# Changes to an antibody Fv modelled against a DUF4258 protein

The target is a DUF4258 domain-containing protein from a Bacillota bacterium. The site consists mainly of loops and adjoining helices, where charged side chains lie beside hydrophobic ones and exposed backbone.

Target sequence: MISEAFIRTCAKHDRLVLSKHALHKMSKEGITYEQVREAIVSGGVMETQHFGKDTKVLFQQGGDRGPEFYVVVAACDPPDVVTVCRVWEDVWALSGQTLKRR

Starting antibody Fv: VH: EVQLVESGGGLMRPGGSLKLSCAASGFTFSDSSMSWVRQTPEKRLEWVAYISSDGGRTYYADTEKGRFTISRDNAKNTLYLQLSSLKIEDTAMYYCVREGSPGSKDPYWGQGTSVTVSS VL: DIKMTQSPSSMYASLGERVTFTCKASQDIHKQVSWFQQRPGKSPKTLIYRADKLKDGVPSRFSGSGSGQDYSLTISSLEYEDMGVYFCLQDILVHQTFGGGTKLELK

Structure prediction before any mutation:
């Protein structure tokens, strides 16, 4: 099982790949590669999603103003950034420092 | 010293099959993800396939999907590429490439093994 | 897929000359570009990764730059052993793609 620690280590050392969909979303939303990498390196984990044998980890954007986006990463080697998503307040709320589903 | 030594290439007819091997030494093979990359006679480089360090994930170029199978034996420090349903356009030098480990982005290319497909 | 375009396909230069290779991606690849050299009869050898990071053991006359879609590799002062073909590569996707290469020949 690919761990959260493995994913963060890969991000620290630029061992990420991005999906075509993630690249499109980043361009559309004005989110940079460095912002994505930093969210994975130091952002809080919002959820771990399991779909069959596939596992995805959701990393929230860090920072002083609260998270504006989160990054969905497939737990594989290399970690694959599946998408980036805007935080919708109808769906997510802060619980302490971490976003939780409403 | 890192070494990647490919073998198993040869002259084949269209429709044939061939299994390439890549013997690895000088690093912890089981920590590294690996790829096969080929170079055509026109000197163009084409990525073929990828395998994760534990062998649990594989990816293939669209044109090779279903015809080629990448695999590894971590106990023998060996990477494999099974080529099936060979076409003339599969003629190339096939390189084994170490892609890296979680803490290192340090690609290393093998010496290559030649595959020629002709009628 | 992300197309990597290198031009020209070949160039001639004199010893001691500054030489610049260019590579254009069909979309923003966020500096996930490697450059590698293939000397005649040899396998490829990585020179630069992440657009501008020099791999250990590569001479300091090599440097890389660029962002977005446009990247370059520069040899500050050409030496005889620098003859060969230079390729760029995007590895932002698992499905890596390579430029067509630029052959460097001595004038």
């Amino acid at each position: 099982m690919i761990s959260e620690a493995f994913i963060r280590t890969c991000a620290k050392h630029d061992r990420l790949v991005l999906s075509k969909h993630a690249l499109h979303k980043m361009s559309k939303e004005g989110i940079t590669y460095e912002q994505v990498r930093e969210a994975i390196v130091s952002g809080g984990v919002m959820e771990t999603q399991h779909f069959g044998k596939d596992t995805k980890v959701l990393f929230q954007q860090g920072g002083d103003r609260g998270p504006e986006f989160y990054v969905v990463v497939a737990a594989c080697d290399p970690p694959d950034v599946v998408t980036v998503c805007r935080v919708w307040e109808d769906v997510w709320a802060l619980s302490g420092q971490t976003l939780k589903r409403r | 010293e890192v070494q990647l030594v490919e073998s198993g290439g040869g002259l084949m007819r269209p429709g044939g099959s061939l299994k390439l091997s890549c013997a690895a030494s000088g690093f912890t093979f089981s920590d590294s993800s690996m790829s096969w990359v080929r170079q055509t006679p026109e000197k163009r480089l084409e990525w073929v396939a990828y395998i994760s360090s534990d062998g649990g994930r594989t990816y293939y170029a669209d044109t090779e999907k279903g015809r080629f199978t990448i695999s590894r034996d971590n106990a023998k420090n060996t990477l494999y590429l099974q080529l099936s349903s060979l076409k003339i356009e599969d003629t190339a030098m096939y390189y084994c490439v170490r892609e890296g480990s979680p803490g290192s982005k340090d690609p290393y290319w093998g010496q290559g093994t030649s595959v020629t497909v002709s009628s | 897929d992300i197309k990597m375009t290198q031009s020209p396909s070949s160039m001639y230069a004199s010893l001691g000359e500054r030489v610049t290779f260019t590579c254009k991606a069909s979309q923003d690849i966020h500096k996930q570009v490697s450059w590698f050299q293939q000397r005649p009869g040899k396998s490829p050898k990585t020179l630069i990764y992440r657009a501008d990071k020099l791999k250990d053991g590569v001479p300091s006359r090599f440097s890389g730059s660029g962002s977005g879609q446009d990247y370059s590799l520069t040899i500050s002062s050409l030496e005889y052993e620098d003859m060969g073909v230079y390729f760029c590569l995007q590895d932002i996707l698992v499905h890596q793609t390579f430029g067509g290469g630029t052959k460097l020949e001595l004038k």

All structures and outcomes here come from computation, and none is measured. Binder residues carry VH or VL and are numbered sequentially along each chain, not by an antibody scheme. Residues without a chain label belong to the target.

In the starting model, VH forms hydrogen bonds with R15 and D77. VL lays CDR-L3 along V17 to K20 and makes salt bridges with D14 and K20. Each step modifies the best design so far and is compared with it.

## Step 1: VL D91G

With VL D91G, the modelled interface deteriorates sharply. The CDR-L3 aspartate only grazes L16 and V17, yet the glycine variant cannot be placed reliably on the target. Those light contacts do not explain the loss, though glycine may loosen the loop.

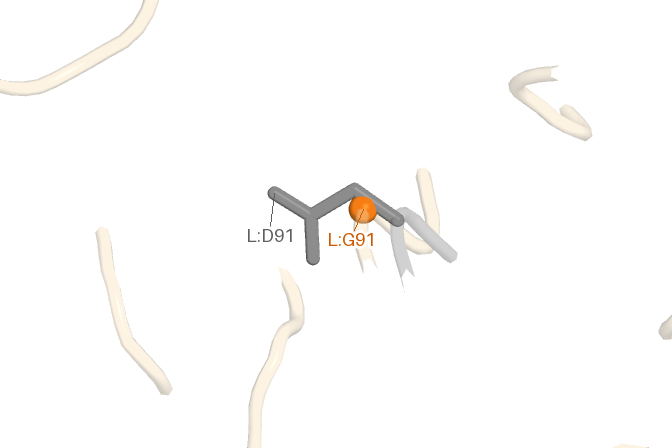
VL D91G is laid onto the earlier pose, with the old side chain gray and the new orange; target residues, blue in close-ups, are too distant to appear here. Throughout, dashed lines are the polar contacts of just the one model drawn; the text goes by what most predictions agree on, which may be fewer bonds.

## Step 2: VH G100S

VH G100S reduces predicted binding. In CDR-H3, glycine scarcely reaches R15, whereas serine rests against it and forms a hydrogen bond. VL gains contacts with T32 and L23, but VH Y50 loses its hydrogen bond to the D77 backbone and VH P102 leaves F6. These losses may outweigh the gains.

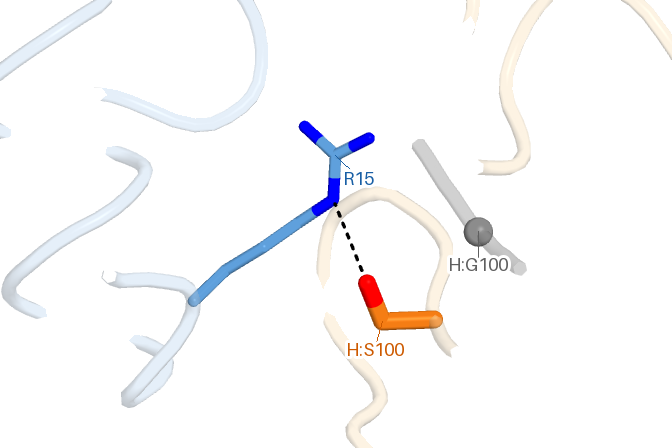
VH G100S is shown with target R15.

## Step 3: VL L93F

Computed binding goes down steeply with VL L93F. The CDR-L3 leucine lies against S19 and K20, and phenylalanine yields no dependable arrangement of the complex. A flat ring may fit this surface less well than a branched chain.

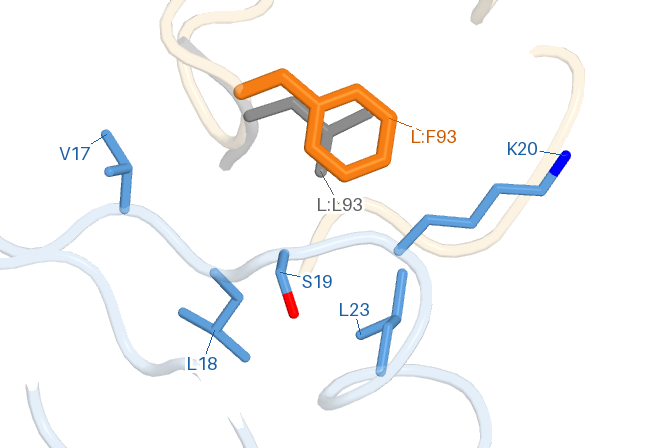
VL L93F is shown with target V17 to K20 and L23.

## Step 4: VL L93Y

VL L93Y comes out far behind in the prediction. Tyrosine in place of the leucine beside S19 and K20 also leaves the docking uncertain, so adding a hydroxyl to the ring offers no apparent remedy.

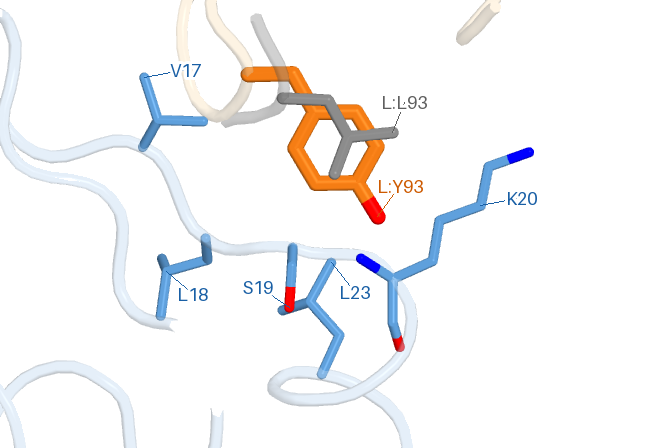
VL L93Y appears beside target V17 to K20 and L23.

## Step 5: VH G100A

VH G100A is predicted to be strongly deleterious. Adding just a methyl group near R15 leaves the model unsure of the complex. Since serine also falls behind, the loop may need glycine's backbone freedom, with serine's hydrogen bond perhaps offering partial compensation.

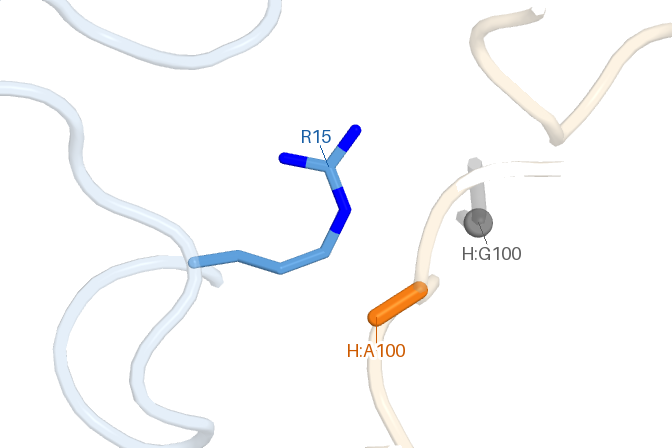
VH G100A is shown with target R15.

## Step 6: VH S53E

Predicted binding is greatly reduced by VH S53E. The CDR-H2 serine forms a hydrogen bond with D77, while the glutamate variant has no reliable placement. A longer, negative side chain plausibly crowds and repels that aspartate.

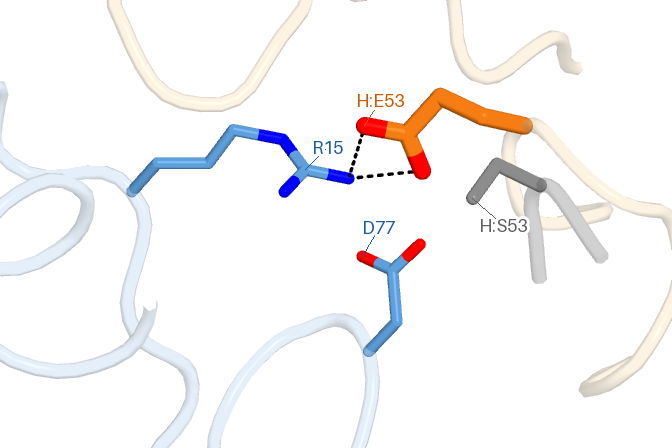
VH S53E appears with target R15 and D77.

## Step 7: VH G103M

The modelled interface deteriorates severely with VH G103M. This CDR-H3 glycine brushes T9 and H13, and methionine gives no trustworthy complex. It may be too bulky here or may disturb the turn of the loop.

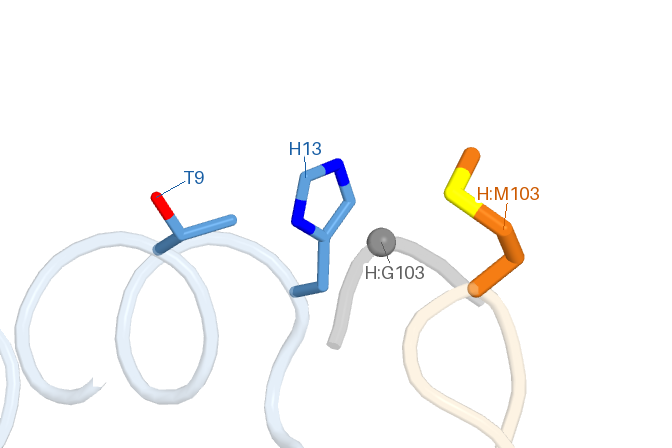
VH G103M is shown with target T9 and H13.

## Step 8: VH K105R + VL D91V

VH K105R + VL D91V sends computed binding far down. The CDR-H3 lysine lightly contacts D14 and R15, as the CDR-L3 aspartate does L16 and V17, and the variant's contacts are too uncertain to read. Neither change is isolated, although step 1 also suggests that VL D91 matters.

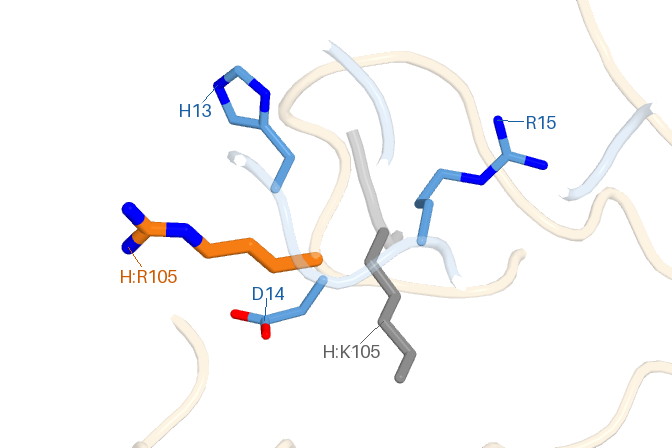
VH K105R is laid onto the earlier pose beside target H13, D14 and R15.

## Step 9: VH S53A

VH S53A comes out behind in the prediction. Serine's hydrogen bond to D77 gives way to one from the alanine backbone. Together with the glutamate result, this suggests that a small, neutral, polar side chain suits the position.

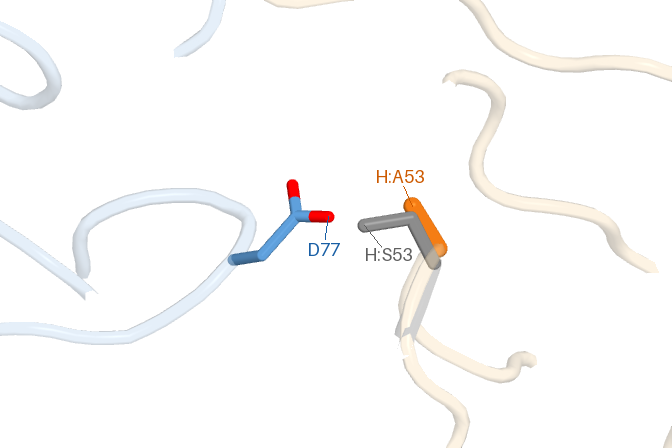
VH S53A is shown with target D77.

## Step 10: VL L93W

Predicted binding is reduced with VL L93W. Tryptophan keeps leucine's contact with K20 but not with S19, and the salt bridge from VL D1 to K20 disappears. The largest ring costs less than the two smaller ones, so shape seems to matter more than size alone. The starting Fv remains the best design so far.

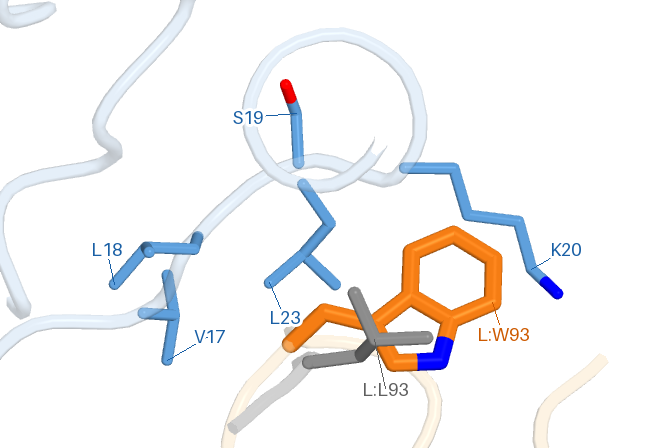
VL L93W appears with target V17 to K20 and L23.

## Step 11: VH R57N + VL Q32K

With VH R57N + VL Q32K, the modelled interface improves, and both changes are carried forward. In CDR-H2, asparagine gives up arginine's salt bridge to target D54, stays against C76 and adds a hydrogen bond to the D77 backbone.

In CDR-L1, glutamine only skims D14 and Y33. Lysine forms a salt bridge with D14, donates hydrogen bonds to the D14 and L16 backbones and lies along Y33, a setting suited to its positive tip and hydrocarbon stem. VL R50 also gains a salt bridge with E34, while approaching the like-charged R37. The benefit cannot be assigned to either change alone.

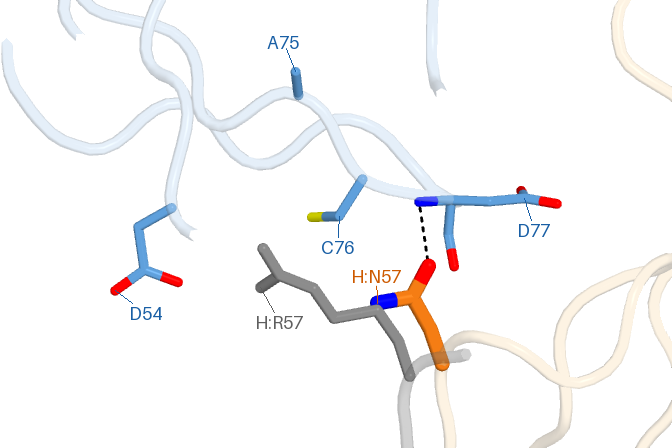
VH R57N is shown with target D54, A75, C76 and D77.

## Step 12: VL I92E

VL I92E is predicted to be highly deleterious. The CDR-L3 isoleucine pairs its backbone with that of L18 and nestles against L18 and L23. With glutamate the docking becomes unreliable, probably because a charge is poorly accommodated between these leucines.

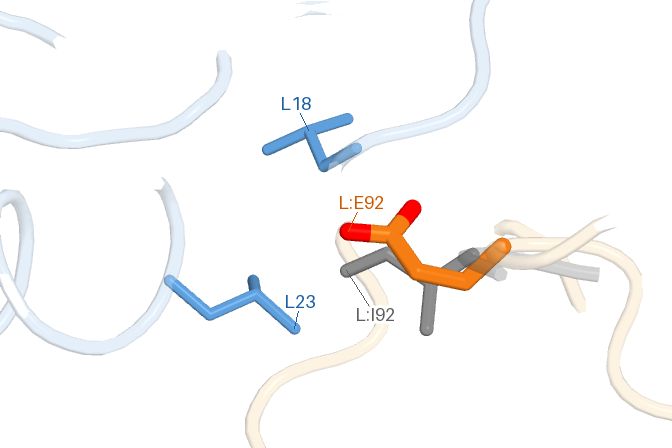
VL I92E is laid onto the earlier pose beside target L18 and L23.

## Step 13: VH S52D + VL I92L

Computed binding goes down with VH S52D + VL I92L. Leucine retains both interactions with L18 but no longer reaches L23. In CDR-H2, aspartate sits against D77 as serine does, bringing like charges together.

VH S33 gains a hydrogen bond to D77, but VH S53 and VH N57 lose theirs, and VH K105 leaves R15. Either change, or both, could be responsible.

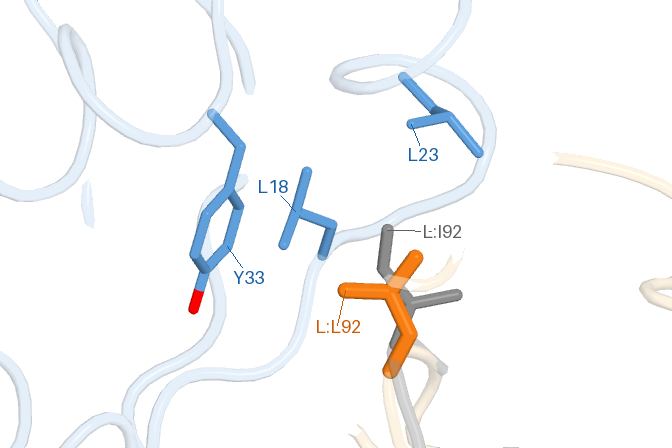
VL I92L is shown with target L18, L23 and Y33.

## Step 14: VL I92F

VL I92F greatly reduces predicted binding. Isoleucine's fit against L18 and L23 gives way to a complex the model cannot settle. Hydrophobicity alone appears insufficient, and isoleucine's compact, branched shape may be needed.

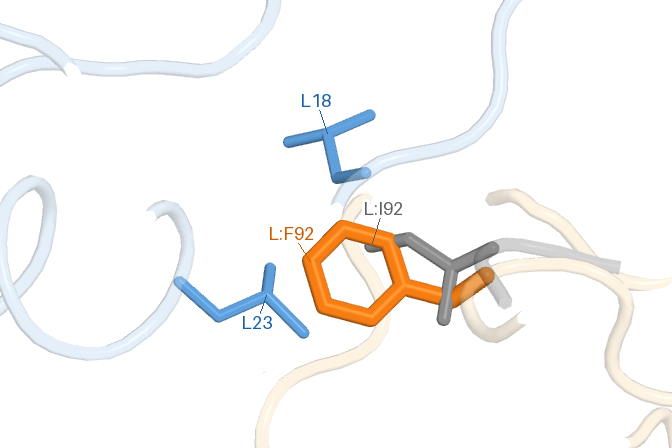
VL I92F is overlaid on the earlier pose with target L18 and L23.

## Step 15: VH S101V

VH S101V is predicted to be roughly neutral and is not kept. Both residues bond to R15 through the CDR-H3 backbone, which may explain the tolerance. Elsewhere, VH P102 gains contact with T9 and VL D1 loses its salt bridge with K20.

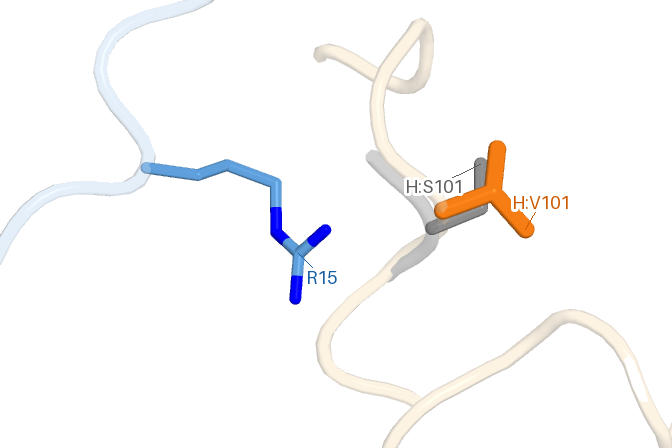
VH S101V appears with target R15.

## Step 16: VL V94K

Computed binding goes up with VL V94K, which joins the best design so far. In CDR-L3, lysine preserves valine's contact with V17 and extends to D80, forming a salt bridge. Serving both a hydrophobic and an acidic neighbour probably accounts for the gain.

Hydrogen bonds also appear from the VH G103 backbone to H13 and from VL K32 to Y33. The links from VH S53 to D77, VH N57 to C76 and VL D1 to K20 are lost.

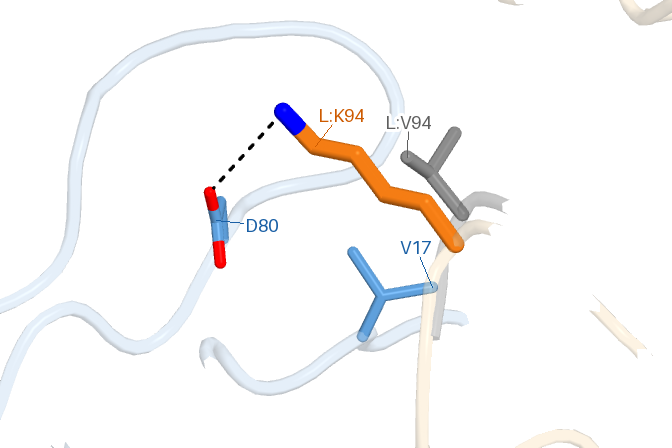
VL V94K is shown with target V17 and D80.

## Step 17: VH Y50L

The modelled interface deteriorates with VH Y50L. Both side chains touch P78 from CDR-H2, but with leucine, VH N57 loses its packing and hydrogen bond at D77. New salt bridges to D14 and K20 and a hydrogen bond from VH S53 to D77 do not compensate. The tyrosine ring may help seat CDR-H2 against this target loop.

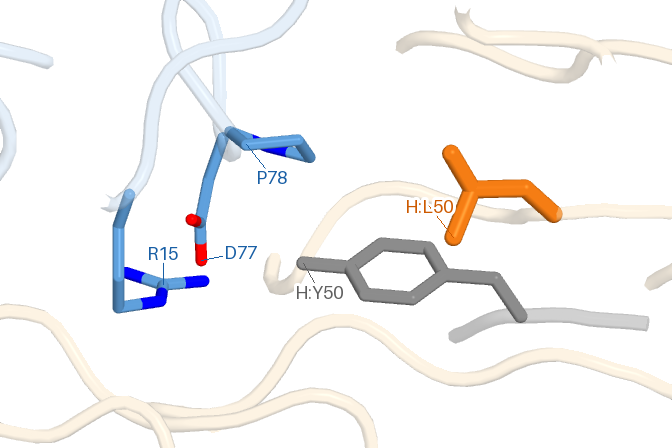
VH Y50L appears with target R15, D77 and P78.

## Step 18: VL H30W

VL H30W comes out ahead in the prediction and is kept. The CDR-L1 histidine contacts M26 and Y33, while tryptophan covers both and adds T32, probably burying more surface under its broader ring.

VH N57 regains C76, and VL K32 regains its hydrogen bond to the D14 backbone while losing the one to Y33. The VH G103 bond to H13 and a salt bridge from VH K105 to D14 also disappear.

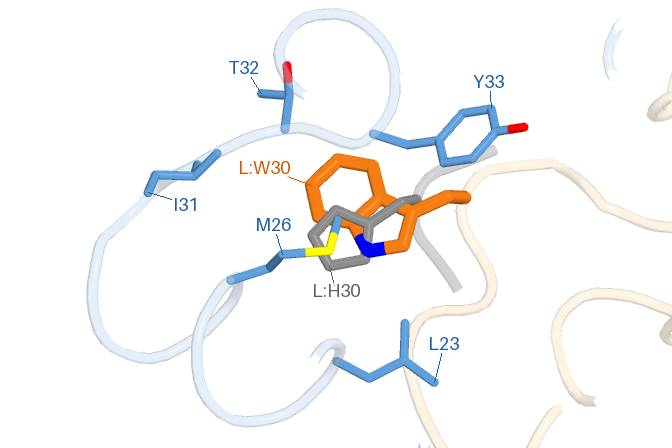
VL H30W is shown with target L23, M26, I31, T32 and Y33.

## The resulting design

The best design overall carries VH R57N + VL H30W + VL Q32K + VL V94K. Its predicted binding is greatly improved over the start, and its interface is modelled with confidence.

Final sequence: VH: EVQLVESGGGLMRPGGSLKLSCAASGFTFSDSSMSWVRQTPEKRLEWVAYISSDGGNTYYADTEKGRFTISRDNAKNTLYLQLSSLKIEDTAMYYCVREGSPGSKDPYWGQGTSVTVSS VL: DIKMTQSPSSMYASLGERVTFTCKASQDIWKKVSWFQQRPGKSPKTLIYRADKLKDGVPSRFSGSGSGQDYSLTISSLEYEDMGVYFCLQDILKHQTFGGGTKLELK

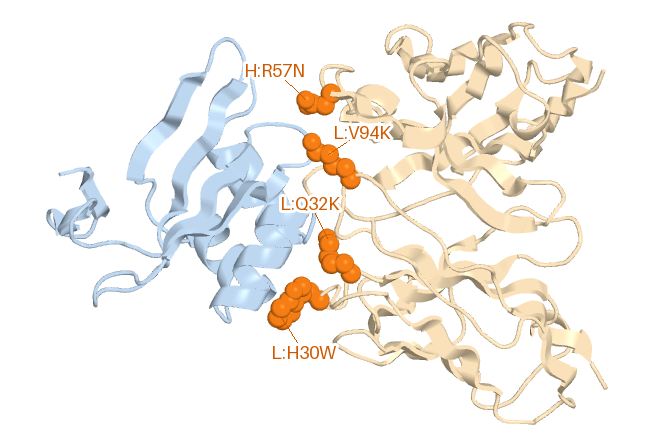
The final complex has the target in pale blue and the binder in pale orange, with side chains that differ from the start as orange spheres.

## What the predictions favor

On VL, the predictions favor a broad aromatic, VL W30, over M26, T32 and Y33, and branched aliphatic chains, VL I92 and VL L93, against L18, L23 and K20. Positive side chains meet the target's acids: VL K94 reaches D80, while VL R50 and VL K32 pair with D14, although VL K32 is tested only alongside VH N57.

On VH, the favored design surrounds C76 to P78 with the aromatic VH Y50 and neutral polar residues at VH 52, 53 and 57. R15 is held by VH S33 and the backbone of VH 101, where serine or valine serves, and VH P102 rests on F6.

The predictions disfavor acidic side chains near D77, aromatics at VL 93, and glutamate or phenylalanine at VL 92. They also favor leaving VH G100, VH G103 and VL D91 in place, since these residues hardly contact the target in the starting model yet may support the shape of the binding loops.